The target is the Fe2+ transport system protein FeoA from Azospirillaceae.

Target sequence: MKLSTLRRGQQARIHQINASDSLTRKLLEMGLEEGMDVTLLHEGPIARDPIAIRIAGDRVIALRRRDADAIHLSPLS

Starting nanobody, numbered sequentially along the chain: QVQLVESGGGLVQAGGSLRLSCAASGNISNLNIVGWYRQTPGSQRELVATIARMYGDYAGNTNYVDSVKGRFTISGDNAKNTVYLQMSSLKPEDTAVYYCNLQAFYYRRAEPIDYWGQGTQVTVSS

Folding the sequences together gives this model.
């Protein structure tokens, strides 16, 4: 499943980031890496954009939904 | 703590233009979403447009409701901590009190904190 399809309060694990070099660098600078658990916290009021997620247990970052399309998730068992 | 002050409202004839400003001061988070809302008496506040500040800049992540697309433009000036709403081709039905809202995301908080300005009146005469 893609990060852009995660529902509010839903948690999943980052499986793969399939993005351009520039977007991948930006995500790494924000501390977003494969293997991390993410939780969807908020969606913007128009077009559900941007999204705000919690990573690494306590850090909050935001992504445009189109950038979140490049992030593939696995469910937590 | 964040304070928001709207300005730029006034009386204008139909077909005219106005530019609203929302100036933010205080401890403004690097990650925030600013929205313009409007309200007429007896109605709920209606969302008009949003812009997100991500990576420390207003990088063009803008969204509009259908009723204002092509007429209103939201933009931001990162150096002044100010967001603008450029309103063109104004109609009498655009008459309302316009409020800005800032949803601030902070490290360690699960929920954003909402801040509201006190509003600025826009009146469009026919």
């Amino acid at each position: 499943m893609k990060l852009s399809t995660l529902r509010r309060g839903q948690q999943a694990r980052i499986h793969q980031i399939n993005a351009s070099d520039s977007l991948t660098r930006k995500l790494l600078e924000m501390g977003l890496e494969e293997g991390m658990d993410v939780t969807l916290l908020h969606e913007g009021p128009i077009a559900r954009d941007p999204i705000a997620i919690r990573i690494a247990g306590d850090r909050v970052i935001a992504l445009r939904r189109r950038d979140a399309d490049a992030i593939h998730l696995s469910p937590l068992s | 703590q964040v304070q928001l002050v709207e300005s730029g409202g006034g009386l204008v004839q139909a077909g005219g233009s106005l530019r609203l400003s929302c100036a933010a001061s205080g401890n403004i988070s690097n990650l925030n979403i600013v929205g313009w809302y409007r309200q007429t008496p007896g109605s709920q506040r209606e969302l008009v447009a949003t812009i997100a500040r991500m990576y420390g800049d207003y990088a063009g992540n803008t969204n509009y409701v259908d009723s204002v697309k092509g007429r209103f433009t939201i933009s931001g000036d990162n150096a002044k901590n100010t967001v603008y709403l450029q309103m063109s081709s104004l109609k009498p039905e655009d008459t309302a009190v316009y409020y800005c809202n800032l949803q601030a995301f902070y490290y360690r908080r699960a929920e954003p904190i909402d801040y509201w300005g006190q509003g600025t009146q826009v009146t469009v005469s026919s």

All structures and binding effects described here are predicted by computation, and none has been measured.

The first candidate, A110R, is built with the starting nanobody as the template, and is predicted to bind neither more strongly nor more weakly. Ala110, in the binder's CDR3, only grazes the target's Leu41 and Arg54, and arginine does the same. A long, charged side chain probably fits because it can point into solvent. The template stays as it is.

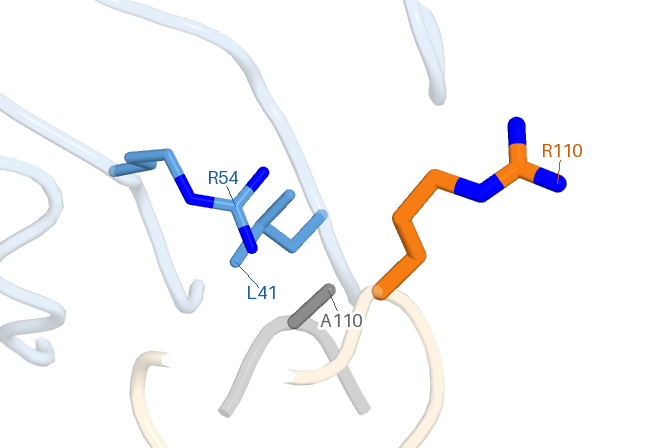
A110R is shown beside the target's Leu41 and Arg54, with the old side chain in gray, the new one in orange and target residues in blue. Only one of the repeated predictions is pictured each time, with dashes for its possible hydrogen bonds; the description keeps to bonds found in a majority of the models.

Predicted affinity for Y106W/P112S stays about the same. In CDR3, Tyr106 has no lasting contact and tryptophan just brushes the target's Val60, while serine gives up the contact of Pro112 with the target's His42. Elsewhere the binder's Tyr55 gains a hydrogen bond to the Val60 backbone, but its Ile33 and Ala52 leave the target's Pro50. Gains and losses may cancel, and neither change is kept.

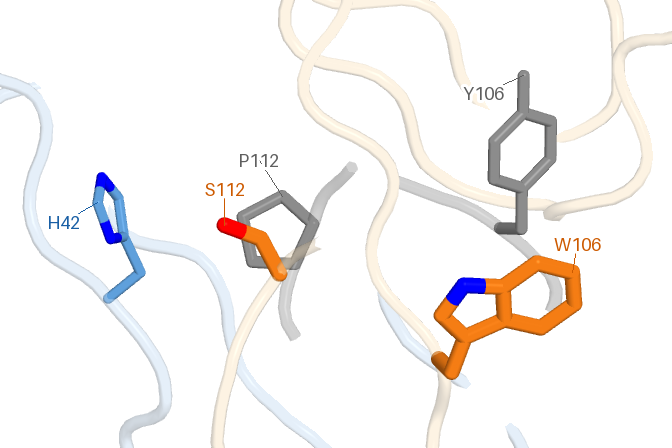
Y106W/P112S is shown with the target's His42.

Here Y55V keeps predicted binding roughly steady. Tyr55, in CDR2, rests against the target's Met30, and the shorter valine loses that contact. Meanwhile the binder's Tyr107 picks up packing and a backbone hydrogen bond with the target's Arg54, which may compensate. The template keeps its tyrosine.

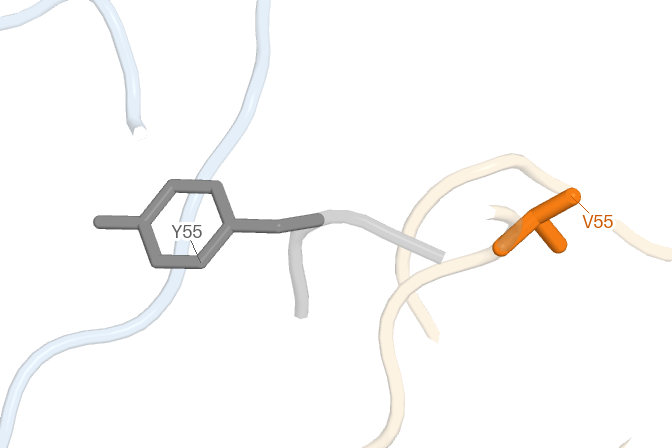
Y55V is shown with the old binder laid onto the new pose, and no target residue is near enough to draw.

If the binder is given I33K/A110V, it will likely bind the target far worse. Ile33, in CDR1, lies against the target's Pro50, whereas Ala110 is peripheral. The candidate has no reliable modelled pose, so its contacts cannot be read. Putting a charge against a nonpolar proline ring is a plausible cost, but valine at 110 is not tested alone and may contribute. Both changes are dropped.

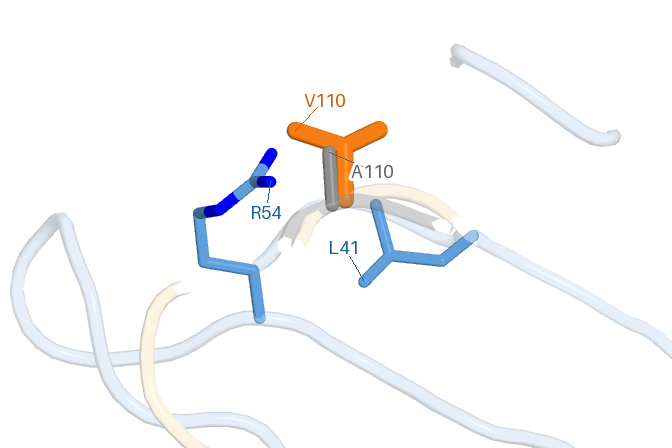
The A110V change of I33K/A110V is shown near the target's Leu41 and Arg54, with the variant laid onto the earlier pose.

The next candidate is Y55P/Y106L, a looser predicted binder than the template. It removes the tyrosine that meets the target's Met30 and another that has no regular partner, and its placement on the target is uncertain. Since valine is tolerated at 55, proline's backbone constraint may matter more than the missing ring, although the pair cannot be separated. The template is unchanged.

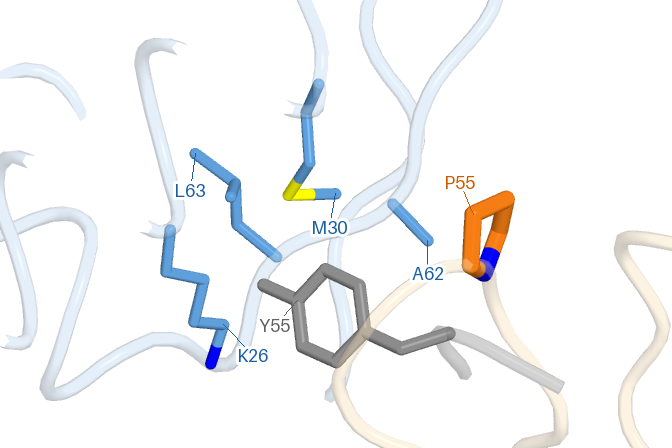
The Y55P change is shown with the target's Lys26, Met30, Ala62 and Leu63.

Built from the same template, L31M/P112V is computed to be about as strong a binder. Leu31, in CDR1, sits on the target's strand residues Ile61 and Ala62, and methionine keeps both while reaching Val60. Valine at 112 meets the target's His42 as proline does. These nonpolar exchanges seem to preserve the fit without improving it, and are not carried forward.

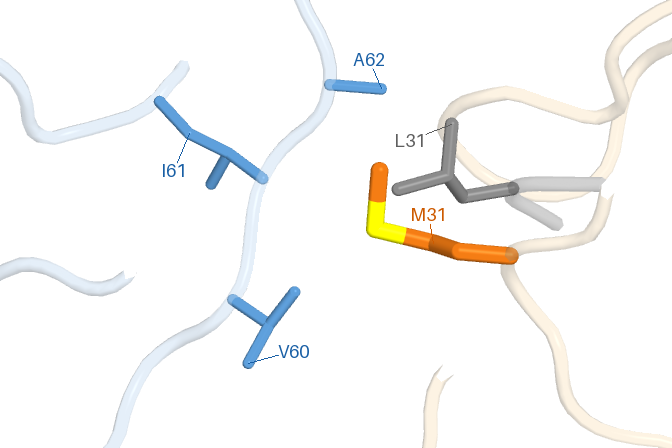
L31M is shown with the target's Val60, Ile61 and Ala62.

Predicted affinity for L31N goes down. The candidate cannot be placed with confidence, but this single change is informative. Asparagine is close to leucine in size, yet brings a polar amide to the spot facing the target's Ile61 and Ala62. Together with the tolerance for methionine, this suggests that position 31 needs hydrophobic character. Leucine stays.

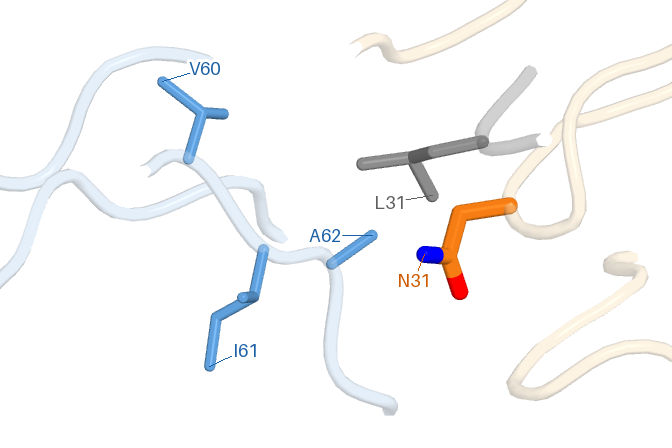
L31N is shown with the target's Val60, Ile61 and Ala62.

Here M54F lowers predicted binding. Met54, in CDR2, nestles among the target's Pro50, Ala62, Leu63 and Arg64, and with phenylalanine no dependable pose emerges. Both side chains are hydrophobic, so shape is the likely issue: a broad, rigid ring may not fit where a slender chain does. The change is discarded.

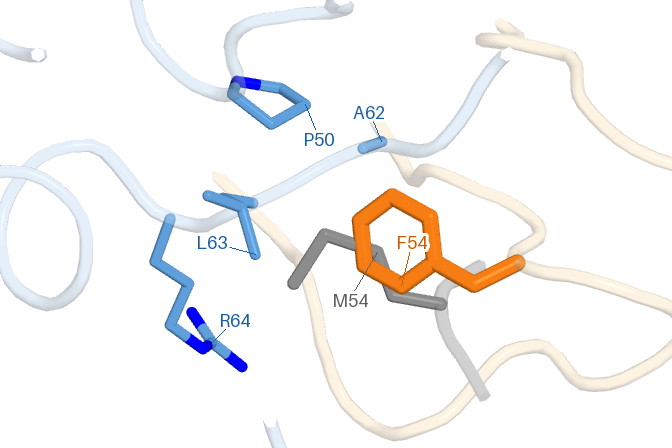
M54F is shown with the target's Pro50, Ala62, Leu63 and Arg64.

Given F105L/E111L, the binder will likely bind the target much as before. Phe105, in CDR3, covers the target's His42, Ala52 and Val60, and leucine retains only His42. However, leucine at 111 meets the target's Arg8, where glutamate has no stable contact. The binder's Gln103 also hydrogen-bonds to His42, and its Tyr107 reaches Val60. These additions may offset the lost ring, and the template stands.

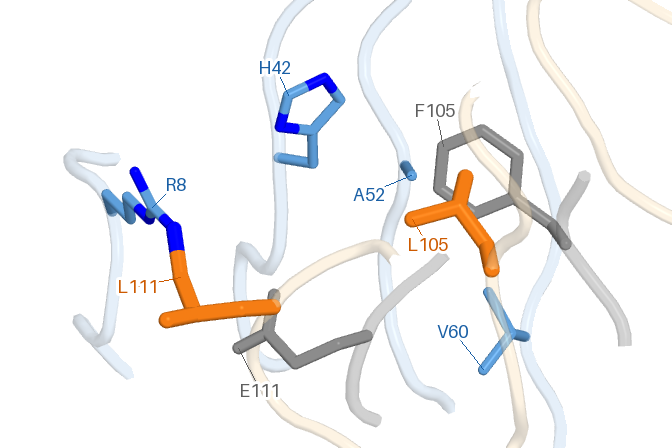
F105L/E111L is shown with the target's Arg8, His42, Ala52 and Val60.

With M54W/P112Q under evaluation, the result is a looser predicted binder than the template. Met54 and Pro112 both touch the target, and after their replacement the binding mode is unresolved. Tryptophan plausibly crowds the site around the target's Pro50 and Ala62, in line with the phenylalanine result, though glutamine at 112 could share the cost. Neither is kept.

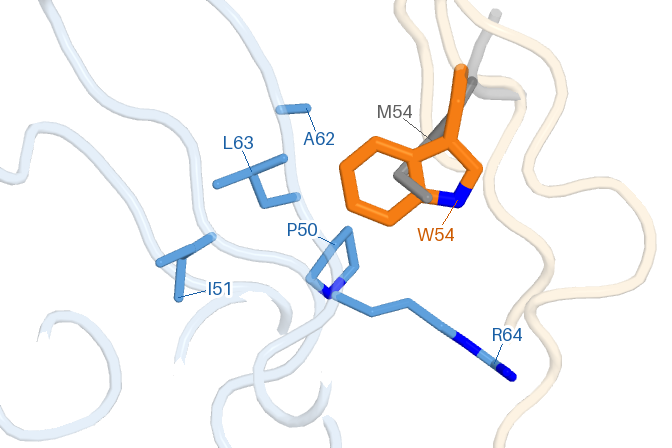
The M54W change is shown with the target's Pro50, Ile51, Ala62, Leu63 and Arg64.

The F105W candidate is predicted to be neither stronger nor weaker than the template. Tryptophan covers the target's His42, Ala52 and Val60 just as phenylalanine does, and the binder's Asn61 gains contact with the target's Pro50. This patch appears to have room for a larger ring but no reward for it, so phenylalanine remains.

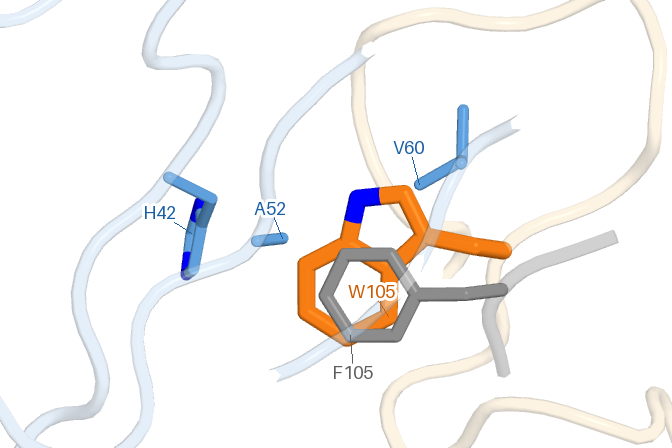
F105W is shown with the target's His42, Ala52 and Val60.

Predicted affinity for L31I/M54L goes up sharply. Isoleucine at 31 keeps the target's Ile61 but lets go of Ala62, while leucine at 54 keeps methionine's neighbours, the target's Pro50, Ala62, Leu63 and Arg64. Next door, the binder's Tyr55 gains a hydrogen bond to the Arg64 backbone. Leucine is less flexible than methionine and may seat CDR2 more firmly, but neither change is tested alone, so the credit belongs to the pair. This candidate becomes the template.

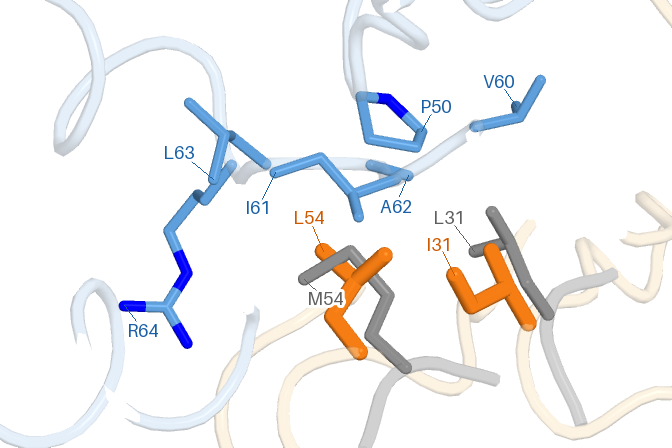
L31I/M54L is shown with the target's Pro50, Val60, Ile61, Ala62, Leu63 and Arg64.

Here Y55D lowers predicted binding relative to the new template. In that template, Tyr55 lies against the target's Lys26, Met30, Leu63, Arg64 and Asp67, and hydrogen-bonds to both Asp67 and the Arg64 backbone. Aspartate only skims Lys26, and is probably too short and polar to do the ring's work. A new salt bridge from the binder's Glu111 to the target's Arg8 does not make up the difference, and tyrosine stays.

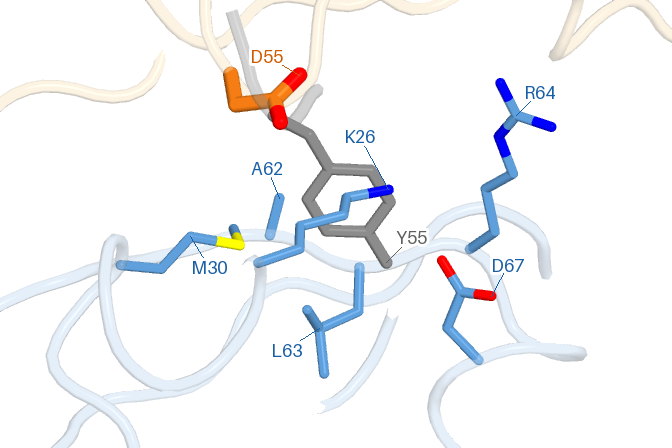
Y55D is shown with the target's Lys26, Met30, Ala62, Leu63, Arg64 and Asp67.

If the template is given Y55K, it will likely bind far worse. Lysine loses the tyrosine's packing and hydrogen bonds, keeping only a glancing contact with the target's Met30. The backbone hydrogen bond from the binder's Ala59 to the target's Arg64 also disappears. Neither charge substitutes for tyrosine, and the change is dropped. Valine's earlier neutrality may reflect the smaller role that Tyr55 has in the starting design.

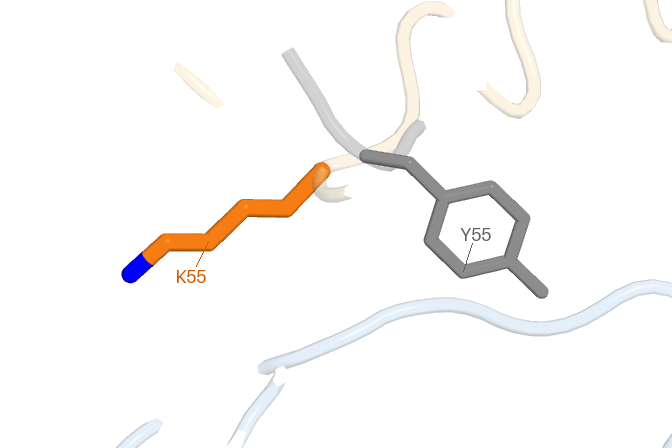
Y55K is shown with the old binder laid onto the new pose, and no target residue is near enough to draw.

Next comes A59W, which is modelled as a looser binder than the template. Ala59, in CDR2, hydrogen-bonds through its backbone to the target's Arg64, whereas tryptophan makes no lasting contact. A bulky side chain may disturb a backbone contact by shifting the loop. The salt bridge between the binder's Glu111 and the target's Arg8 appears again without rescuing the candidate, and alanine is retained.

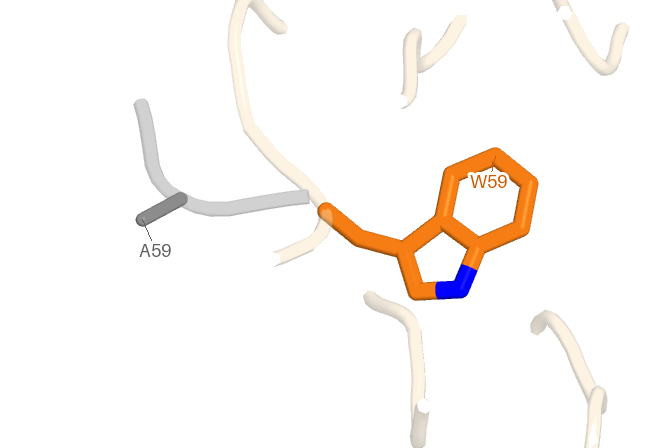
A59W is shown with the old binder laid onto the new pose, and no target residue is near enough to draw.

The Y106S/R108E candidate is predicted to be much weaker than the template. Position 106 only brushes the target's Val60, as either tyrosine or serine. Arg108, in CDR3, lies against the target's Asp58 and forms a salt bridge with it, but glutamate loses this and merely grazes the target's Arg54. The binder's Tyr55 also loses its bond to the target's Arg64 backbone. Reversing the charge beside Asp58 is a likely cause, although the serine's effect is not isolated. Both changes are set aside.

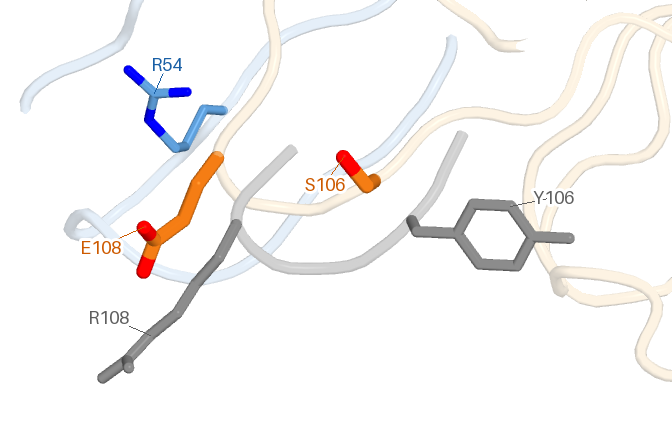
Y106S/R108E is shown near the target's Arg54, with the old binder laid onto the new pose.

Predicted affinity for L54F goes down steeply. Leu54 fits among the target's Pro50, Ala62, Leu63 and Arg64, while the phenylalanine candidate has no trustworthy pose. The same ring is now unfavorable in both templates, strengthening the inference that this site suits an aliphatic side chain and has little room for an aromatic one. Leucine stays.

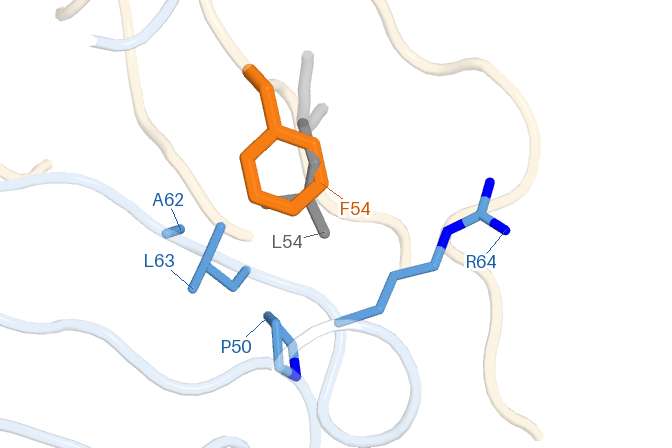
L54F is shown with the target's Pro50, Ala62, Leu63 and Arg64.

Here Y107D raises predicted binding by a large margin. Tyr107, in CDR3, leans on the target's Arg59. Aspartate keeps that contact and adds a hydrogen bond to the backbone of the target's Val60. A short carboxylate is well suited to accepting such a bond from a strand, and the nearby positive charge may help, though no salt bridge is seen. The binder's Ala59 loses its backbone bond to the target's Arg64, but the binder's Gly60 now makes one. This candidate becomes the template.

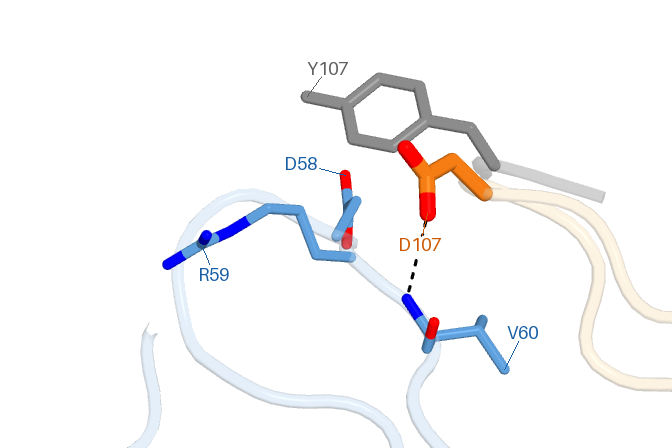
Y107D is shown with the target's Asp58, Arg59 and Val60.

The best design overall is therefore L31I/M54L/Y107D, which has a confidently modelled interface and is predicted to bind far better than the starting nanobody.

Final sequence: QVQLVESGGGLVQAGGSLRLSCAASGNISNINIVGWYRQTPGSQRELVATIARLYGDYAGNTNYVDSVKGRFTISGDNAKNTVYLQMSSLKPEDTAVYYCNLQAFYDRRAEPIDYWGQGTQVTVSS

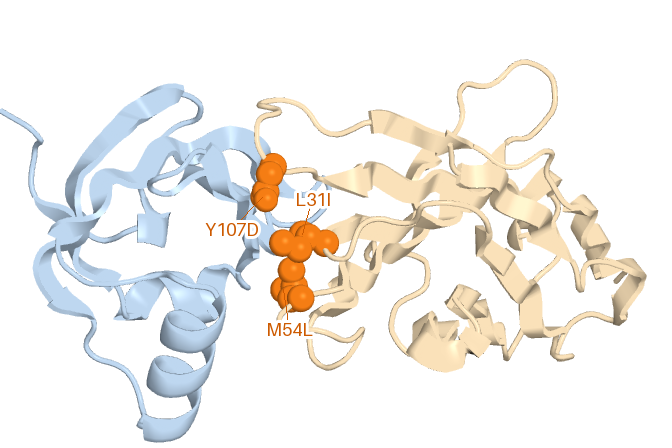
The whole final complex is shown with the target in pale blue, the binder in pale orange and the side chains that differ from the start as orange spheres.

The predictions favor a binder that covers the target's strand from Asp58 to Leu63 and its surroundings with well-fitted nonpolar side chains, secured by hydrogen bonds. Binder position 31 calls for a hydrophobic residue against the target's Ile61, and position 54 for an aliphatic one among Pro50, Ala62, Leu63 and Arg64, with isoleucine and leucine the best pair tried. In that setting, tyrosine is favored at 55, where it can both rest on the target's Met30 and hydrogen-bond to Asp67 and the Arg64 backbone. The binder's Ile33 and Ala52 cover the target's Pro50, and its Leu47 and Thr50 cover Pro45 and Ile46, though of these only Ile33 is varied.

In CDR3, the predictions favor aspartate at 107, facing the target's Val60 backbone, and support keeping arginine at 108 beside Asp58. Either phenylalanine or tryptophan at 105 covers the target's His42, Ala52 and Val60, while positions 106 and 110 to 112 show no gain from the changes tried. The changes to avoid are asparagine at 31, aromatic rings at 54, charges at 55 and tryptophan at 59. Lysine at 33, proline at 55 and glutamate at 108 are also suspect, although each is seen only alongside another change.